User: My target is a TfoX/Sxy family protein from Microbulbifer. The site is a mostly helical surface with adjoining loops, and the binder is a nanobody.

Target: MSSEEELLSRVRKAFSQVPNVTERRMFGSMGFLVNGNLCIGCRPERIMCRIDPELHDKAIAQNGCRTVVMRGHEYRGWVYVDADSVRTQHSLKRWIDQALSYVESLPPKER

Starting nanobody: DVQLQASGGGSVQAGGSLRLSCVASQNPSDFHSLGWYRQVPGSQRERVALIMYDITYYAGSVEGRFTISRDNAKNSIYLQMNNLKPEDSAVYYCRANRYGEYWGQGTQVTVSS

The two are predicted to dock like this:
């Protein structure tokens, strides 16, 4: 059995006590929005985390974490974390908590 | 509801040191992140130091001079400030984040030349 179903379920569990979370399907991903701001994008093979851009370099120095690149453009403050790097709920929660710390400081968006 | 009480500010001459404390109403290990911010009247709050699990961050203007730490047994977060400069004068606020932001009341630091 693939760990992909397990990963989405584990991400949902990590958000279960977070207020003002909505889920939104996004091109094969499940997006977790906090106060209308995208926080986590989940696919079977990895999560995408929105983190403080000033912490980006420290984040990508960690094994299994890399910059999001779309159409040749690097997106500072956005990282992919491989599913293999978050096999425990503790390691997954560390990444989700980094994203929450940043996203919870952002102005709410319209839902 | 989380309460944060910052203290340890005061007046010091340039080159001096101060240690700020922030007492939380619960164990600091319960938070995703803990930090110190500062604000000069008329300006936005500036992040000075941040700790998330075993990762720390410092603003470039204070790196090498300031150290953030915590003591979970005392529900406390600290900012050790060495080699203080007049530019460091501000009200310092502690911040904790877990399913929301919580701020201390602030403590004034004044550095005279």

Expert: The structures here are computed, and each change in binding reflects how a structure prediction model scores the variant's interface, so nothing is measured. Numbering runs sequentially along each chain, without an antibody scheme. The starting nanobody is our first working design.

User: What happens on changing tyrosine 57 to alanine in CDR2 and tyrosine 99 to glycine in CDR3?

Expert: Neither tyrosine has assignable contacts, because the starting nanobody cannot be placed reliably on the target. The variant is inferior by the score and is set aside. Its placement is also uncertain, so contacts cannot explain the result.

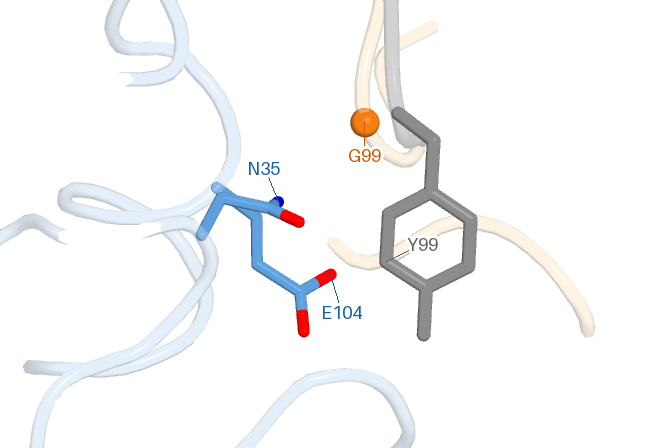
Tyrosine 99 to glycine, with the old binder laid onto the new pose, shows the old side chain in gray, the new residue in orange, and target Asn35 and Glu104 in blue. The close-ups each come from a single predicted structure, whose polar contacts are dashed; a bond that most other predictions lack is treated as absent in the text.

User: And histidine 32 to tyrosine, in CDR1?

Expert: The histidine likewise has no defined partners. This variant is predicted to bind more tightly and becomes the working design. Tyr32 lies against target Asp97, Leu100, Ser101 and Glu104, and hydrogen-bonds to Glu104. Its larger ring probably helps seat the nanobody along this helix.

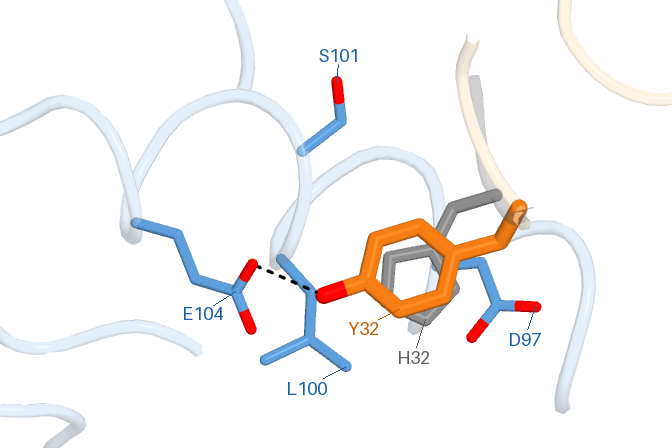
Histidine 32 to tyrosine, beside target Asp97, Leu100, Ser101 and Glu104.

User: What about its neighbor, serine 33 to proline?

Expert: Ser33 hydrogen-bonds to target Ser101. The variant is predicted to bind far more weakly, so serine stays. No dependable pose remains, perhaps because proline both removes the hydroxyl and constrains the backbone next to binder Tyr32.

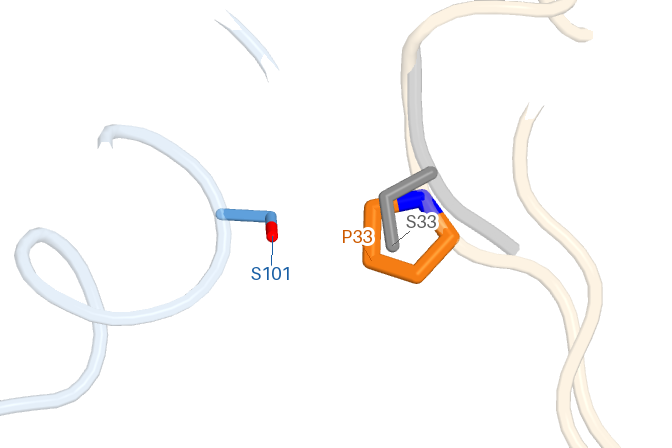
Serine 33 to proline, with target Ser101.

User: How does glutamate 101 to threonine fare in CDR3?

Expert: The glutamate rests against target Ser105. By the score, this variant is inferior to the working design. Threonine hydrogen-bonds to target Glu104 instead, which apparently does not make up for the longer side chain's reach.

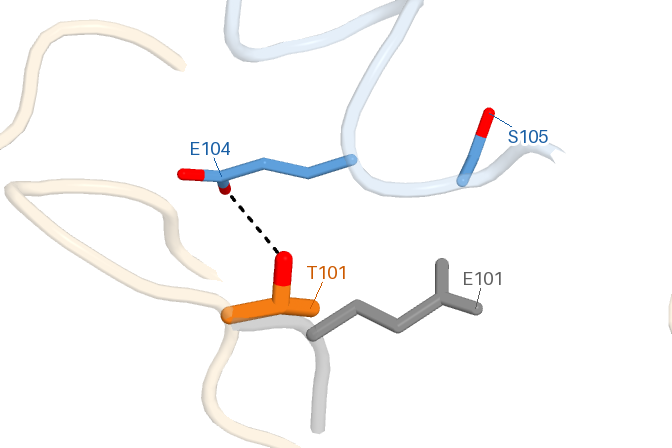
Glutamate 101 to threonine, near target Glu104 and Ser105.

User: Suppose we combine serine 33 to glutamine with tyrosine 53 to serine?

Expert: Ser33 bonds to target Ser101, while Tyr53 in CDR2 packs against target Arg94 and Asp97 and hydrogen-bonds to the latter. The pair is predicted to bind more weakly. Gln33 keeps the bond and adds packing, but Ser53 only grazes Arg94, and binder Tyr57 leaves target Lys58. Lost aromatic packing is a plausible cause, though the edits cannot be separated.

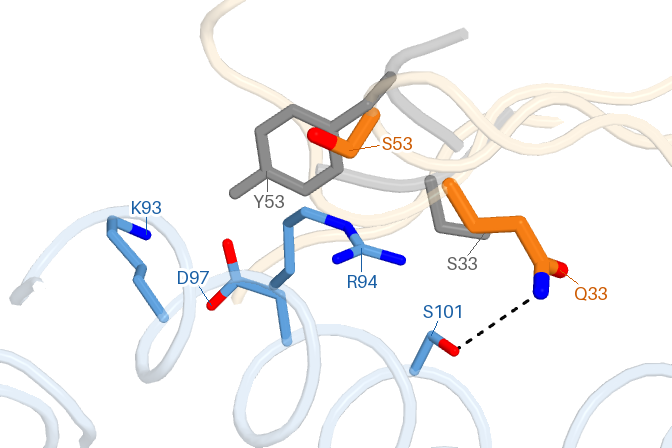
Tyrosine 53 to serine and serine 33 to glutamine, with target Lys93, Arg94, Asp97 and Ser101.

User: And tyrosine 53 to lysine alone?

Expert: This again removes the ring from target Arg94 and Asp97. Predicted binding is essentially unchanged, and the working design keeps tyrosine. Lysine just brushes target His90. Binder Asn97 trades its bond with target Glu104 for one to the Ser101 backbone, binder Arg98 nears the like-charged target Lys93, and binder Tyr57 leaves target Lys58. These shifts do not readily explain the tie, but the ring appears replaceable, so its loss alone is unlikely to explain the previous result.

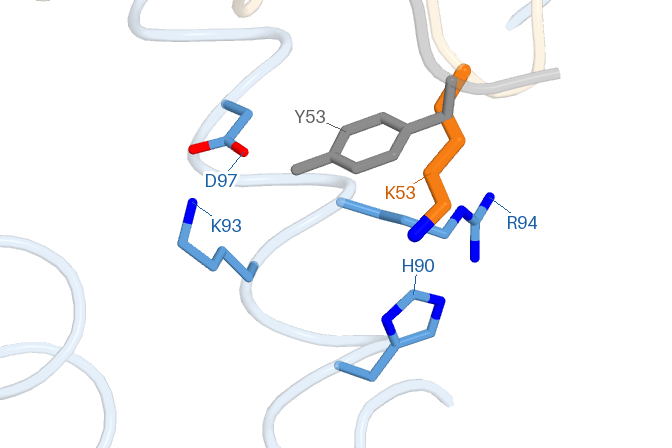
Tyrosine 53 to lysine, among target His90, Lys93, Arg94 and Asp97.

User: What does tyrosine 32 to leucine do?

Expert: Tyr32 covers target Asp97, Leu100, Ser101 and Glu104. With leucine, the nanobody is predicted to bind more weakly. Only the Asp97 contact survives, suggesting that a shorter, branched side chain cannot span this stretch of helix.

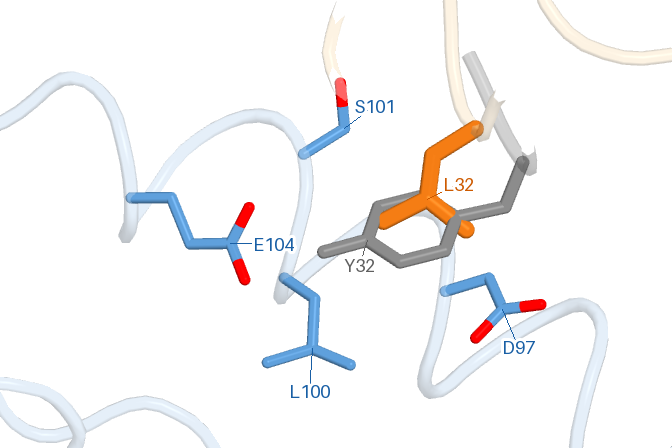
Tyrosine 32 to leucine, facing target Asp97, Leu100, Ser101 and Glu104.

User: And tyrosine 32 to phenylalanine?

Expert: That removes just the hydroxyl, which bonds to target Glu104. The variant is inferior by the score. Phenylalanine preserves the packing without the hydrogen bond, so the hydroxyl seems to contribute in this working design.

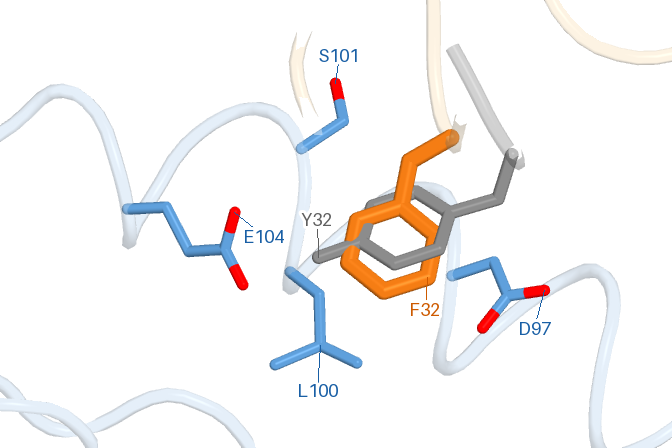
Tyrosine 32 to phenylalanine, alongside target Asp97, Leu100, Ser101 and Glu104.

User: What about tyrosine 32 to lysine with leucine 50 to valine?

Expert: Tyr32 spans the target helix from Asp97 to Glu104, whereas Leu50 in CDR2 scarcely reaches target Leu55. The variant is far inferior by the score and has no reliable placement. Losing the ring may be responsible, but this pair cannot establish that.

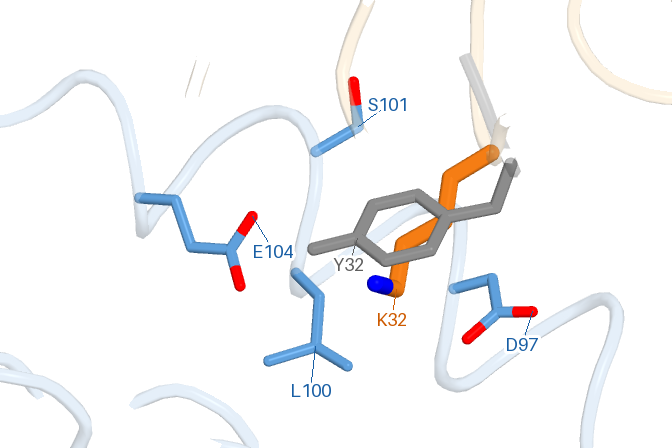
Tyrosine 32 to lysine, with target Asp97, Leu100, Ser101 and Glu104.

User: How about tyrosine 57 to tryptophan?

Expert: Tyr57 leans on target Leu55 and Lys58. The variant is predicted to bind far more tightly and becomes the working design. Trp57 lies against target Glu54 and Leu55, where its broader ring may fit better.

Elsewhere, binder Asn97 and Tyr99 gain hydrogen bonds to the backbones of target Ser101 and Gln17, respectively. Binder Arg47 loses its salt bridge to target Glu54, binder Asn97 its bond to target Glu104, and binder Glu101 its contact with target Ser105. The gain may therefore involve the whole interface settling differently.

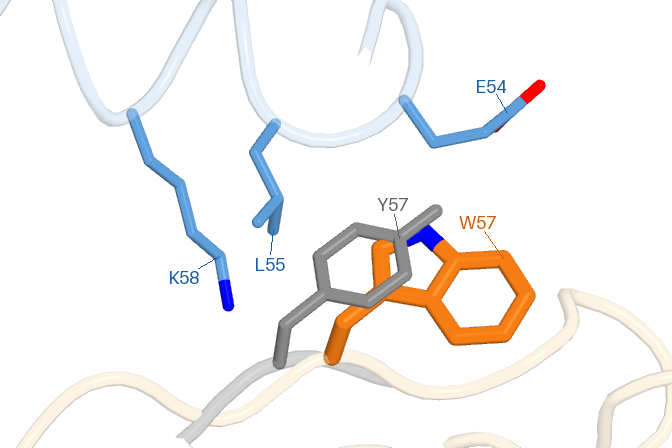
Tyrosine 57 to tryptophan, beside target Glu54, Leu55 and Lys58.

User: What follows from asparagine 97 to isoleucine in CDR3?

Expert: Asn97 now bonds to the backbone of target Ser101. The score rates this variant far inferior. Isoleucine touches Ser101, but its side chain cannot hydrogen-bond, and binder Ser33 loses its bond there too. Those uncompensated polar losses could explain the drop.

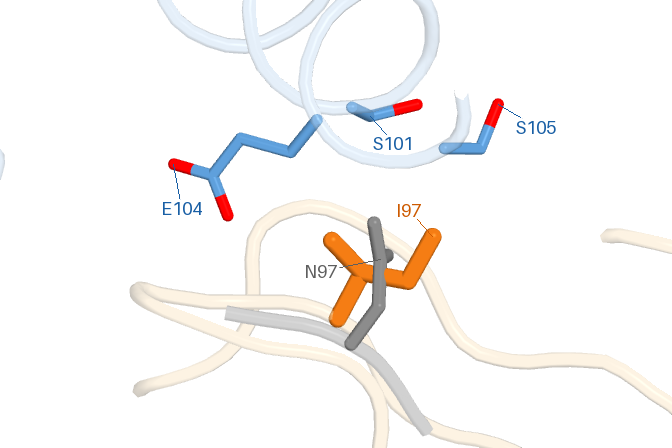
Asparagine 97 to isoleucine, near target Ser101, Glu104 and Ser105.

User: And tyrosine 99 to histidine?

Expert: Tyr99 lies along the target loop of Gln17, Val18 and Pro19, bonding to the Gln17 backbone and, through its own backbone, to target Glu104. The score is about level, so tyrosine stays. Histidine keeps both bonds and adds another to Glu104, while its packing narrows to Val18 and Pro19. Another polar ring apparently does much the same job.

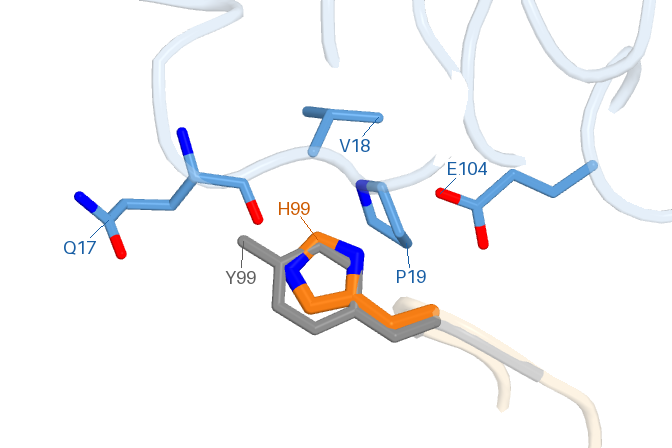
Tyrosine 99 to histidine, with target Gln17, Val18, Pro19 and Glu104.

User: What about glycine 100 to proline, also in CDR3?

Expert: Gly100 makes only glancing contact with target Glu104. The variant is predicted to bind far more weakly, and its pose becomes uncertain. The loop may need a conformation or a backbone NH that proline cannot supply.

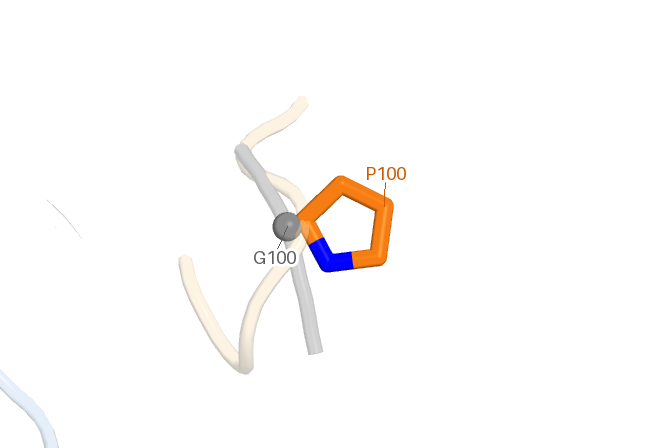
Glycine 100 to proline, with the variant laid onto the earlier design's pose and no target residue near enough to draw.

User: How does threonine 56 to valine fare in CDR2?

Expert: Thr56 hydrogen-bonds through its backbone to target Lys58. Valine is far inferior by the score and hardly meets Lys58. Binder Asn97 switches from the target Ser101 backbone back to Glu104, and binder Tyr99 loses its bond to target Gln17. Since valine is similar in size, threonine's hydroxyl may help position the loop.

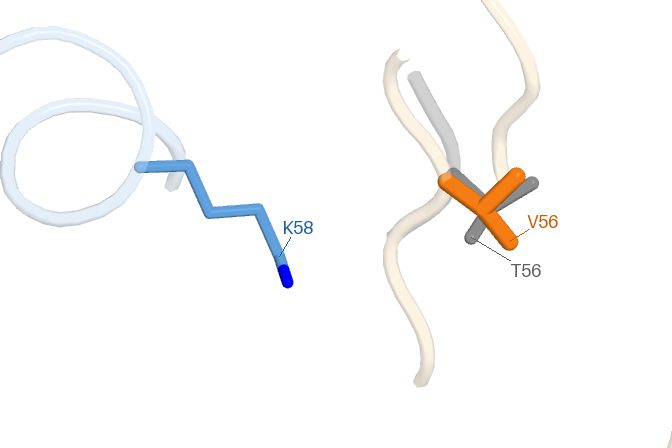
Threonine 56 to valine, beside target Lys58.

User: Suppose asparagine 97 to isoleucine comes with glutamate 101 to glutamine?

Expert: Asn97 bonds to the target Ser101 backbone, and Glu101 currently has no steady partner. This variant is predicted to bind more tightly, so both edits enter the working design. Ile97 contacts target Ser101, Glu104 and Ser105, while Gln101 rests on Ser105 and bonds to its backbone.

Because isoleucine alone is far inferior, glutamine makes the difference in this setting, although its effect alone is unknown. Removing a negative charge near target Glu104 while keeping the side chain's length may let CDR3 settle closer.

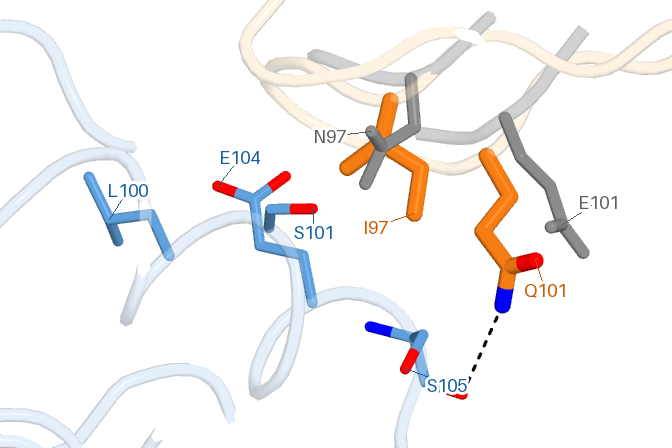
Asparagine 97 to isoleucine and glutamate 101 to glutamine, with target Leu100, Ser101, Glu104 and Ser105.

User: And methionine 52 to asparagine in CDR2?

Expert: Met52 sits against target Gln98. The edit yields a variant predicted to bind more weakly. Asparagine merely skims target Leu55 and Ser101, and binder Ser33 loses its bond to Ser101. The long, nonpolar methionine probably fills space that asparagine cannot.

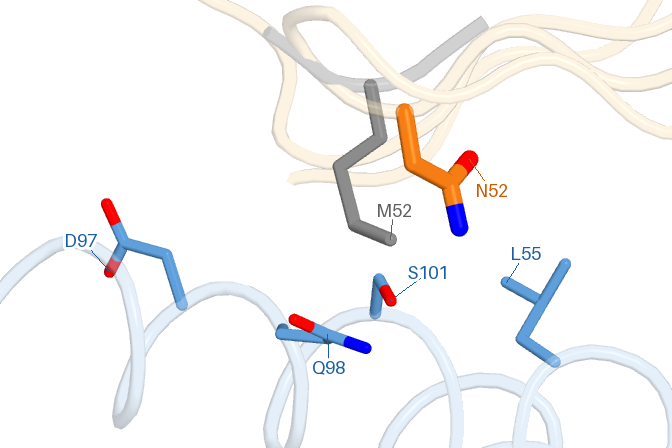
Methionine 52 to asparagine, among target Leu55, Asp97, Gln98 and Ser101.

User: What does tyrosine 32 to lysine do by itself?

Expert: Tyr32 still covers target Asp97, Leu100, Ser101 and Glu104, now without its hydrogen bond. Lysine is far inferior by the score. It packs against only Asp97 and Leu100 and sits near the positive target Lys93. Binder Ile97 leaves target Ser105, and binder Tyr99 and Gly100 lose their backbone bonds to target Glu104. Reduced packing and charge repulsion probably both contribute.

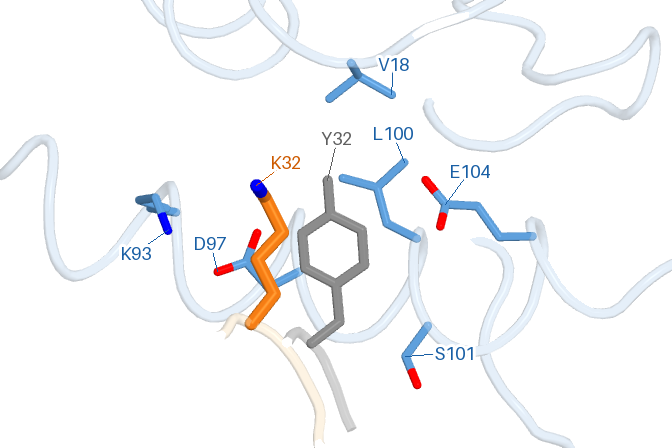
Tyrosine 32 to lysine, with target Lys93, Asp97, Leu100, Ser101 and Glu104.

User: And tyrosine 99 to leucine?

Expert: Tyr99 lines target Gln17, Val18 and Pro19 and bonds to the Gln17 backbone. Weaker binding is predicted for this variant. Leucine retains the Val18 and Pro19 contacts and the backbone bond to target Glu104, but loses Gln17, and binder Ile97 leaves target Ser105. Reaching Gln17 seems to call for a polar group, which tyrosine and histidine both offer.

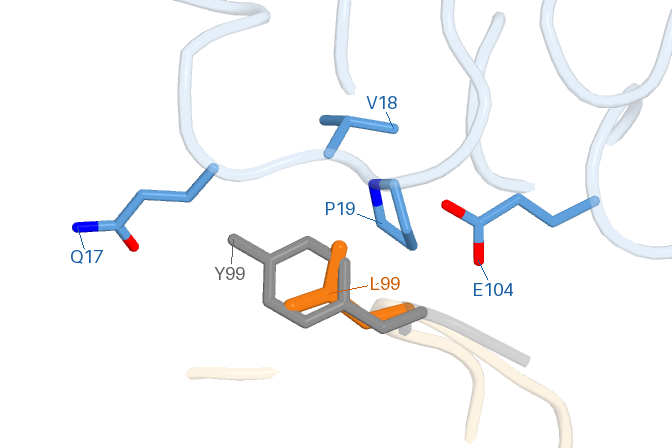
Tyrosine 99 to leucine, beside target Gln17, Val18, Pro19 and Glu104.

User: How about aspartate 54 to tryptophan in CDR2?

Expert: Asp54 forms a salt bridge with target Arg94. This variant is predicted to bind far more weakly. Tryptophan lies against the arginine, but that packing seems a poor substitute for the charge pair.

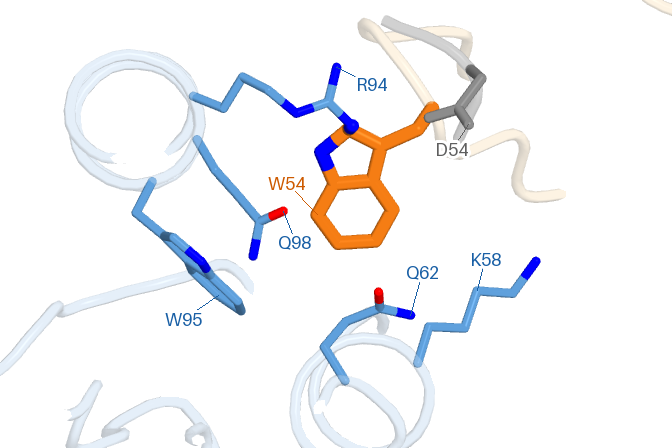
Aspartate 54 to tryptophan, among target Lys58, Gln62, Arg94, Trp95 and Gln98.

User: Which design is best overall?

Expert: The working design, which carries histidine 32 to tyrosine, tyrosine 57 to tryptophan, asparagine 97 to isoleucine and glutamate 101 to glutamine. It is predicted to bind far more tightly than the start, with a confidently modelled interface.

Final nanobody: DVQLQASGGGSVQAGGSLRLSCVASQNPSDFYSLGWYRQVPGSQRERVALIMYDITWYAGSVEGRFTISRDNAKNSIYLQMNNLKPEDSAVYYCRAIRYGQYWGQGTQVTVSS

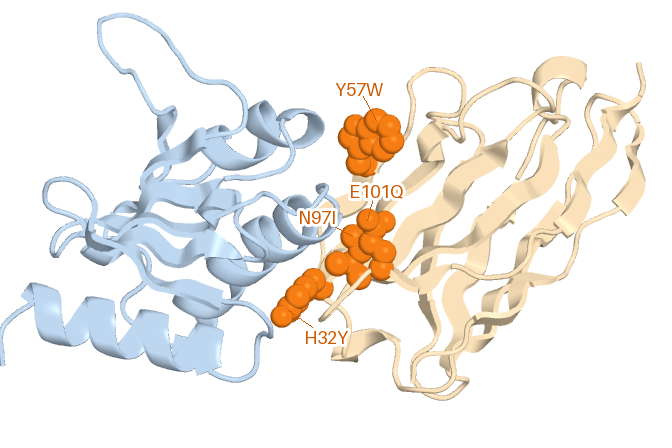
The whole final complex, with the target pale blue, the binder pale orange and the side chains that differ from the start as orange spheres.

User: What does this target want from a binder?

Expert: In CDR1, the predictions favor Tyr32 spanning the target helix from Asp97 to Glu104, with Ser33 bonding to target Ser101. In CDR2, they favor a broad Trp57 ring on target Glu54 and Leu55, an acidic Asp54 opposite target Arg94, a long, nonpolar Met52 against target Gln98, and a small, polar Thr56. In CDR3, they favor a polar ring at 99 along the target's Gln17 loop, a flexible Gly100, and Ile97 together with the neutral Gln101 by target Ser105.

Binder position 53 tolerates lysine. The predictions argue against proline at binder positions 33 or 100, leucine, phenylalanine or lysine at 32, asparagine at 52, hydrophobic replacements at 54, 56 or 99, threonine at 101, and isoleucine at 97 without the accompanying glutamine.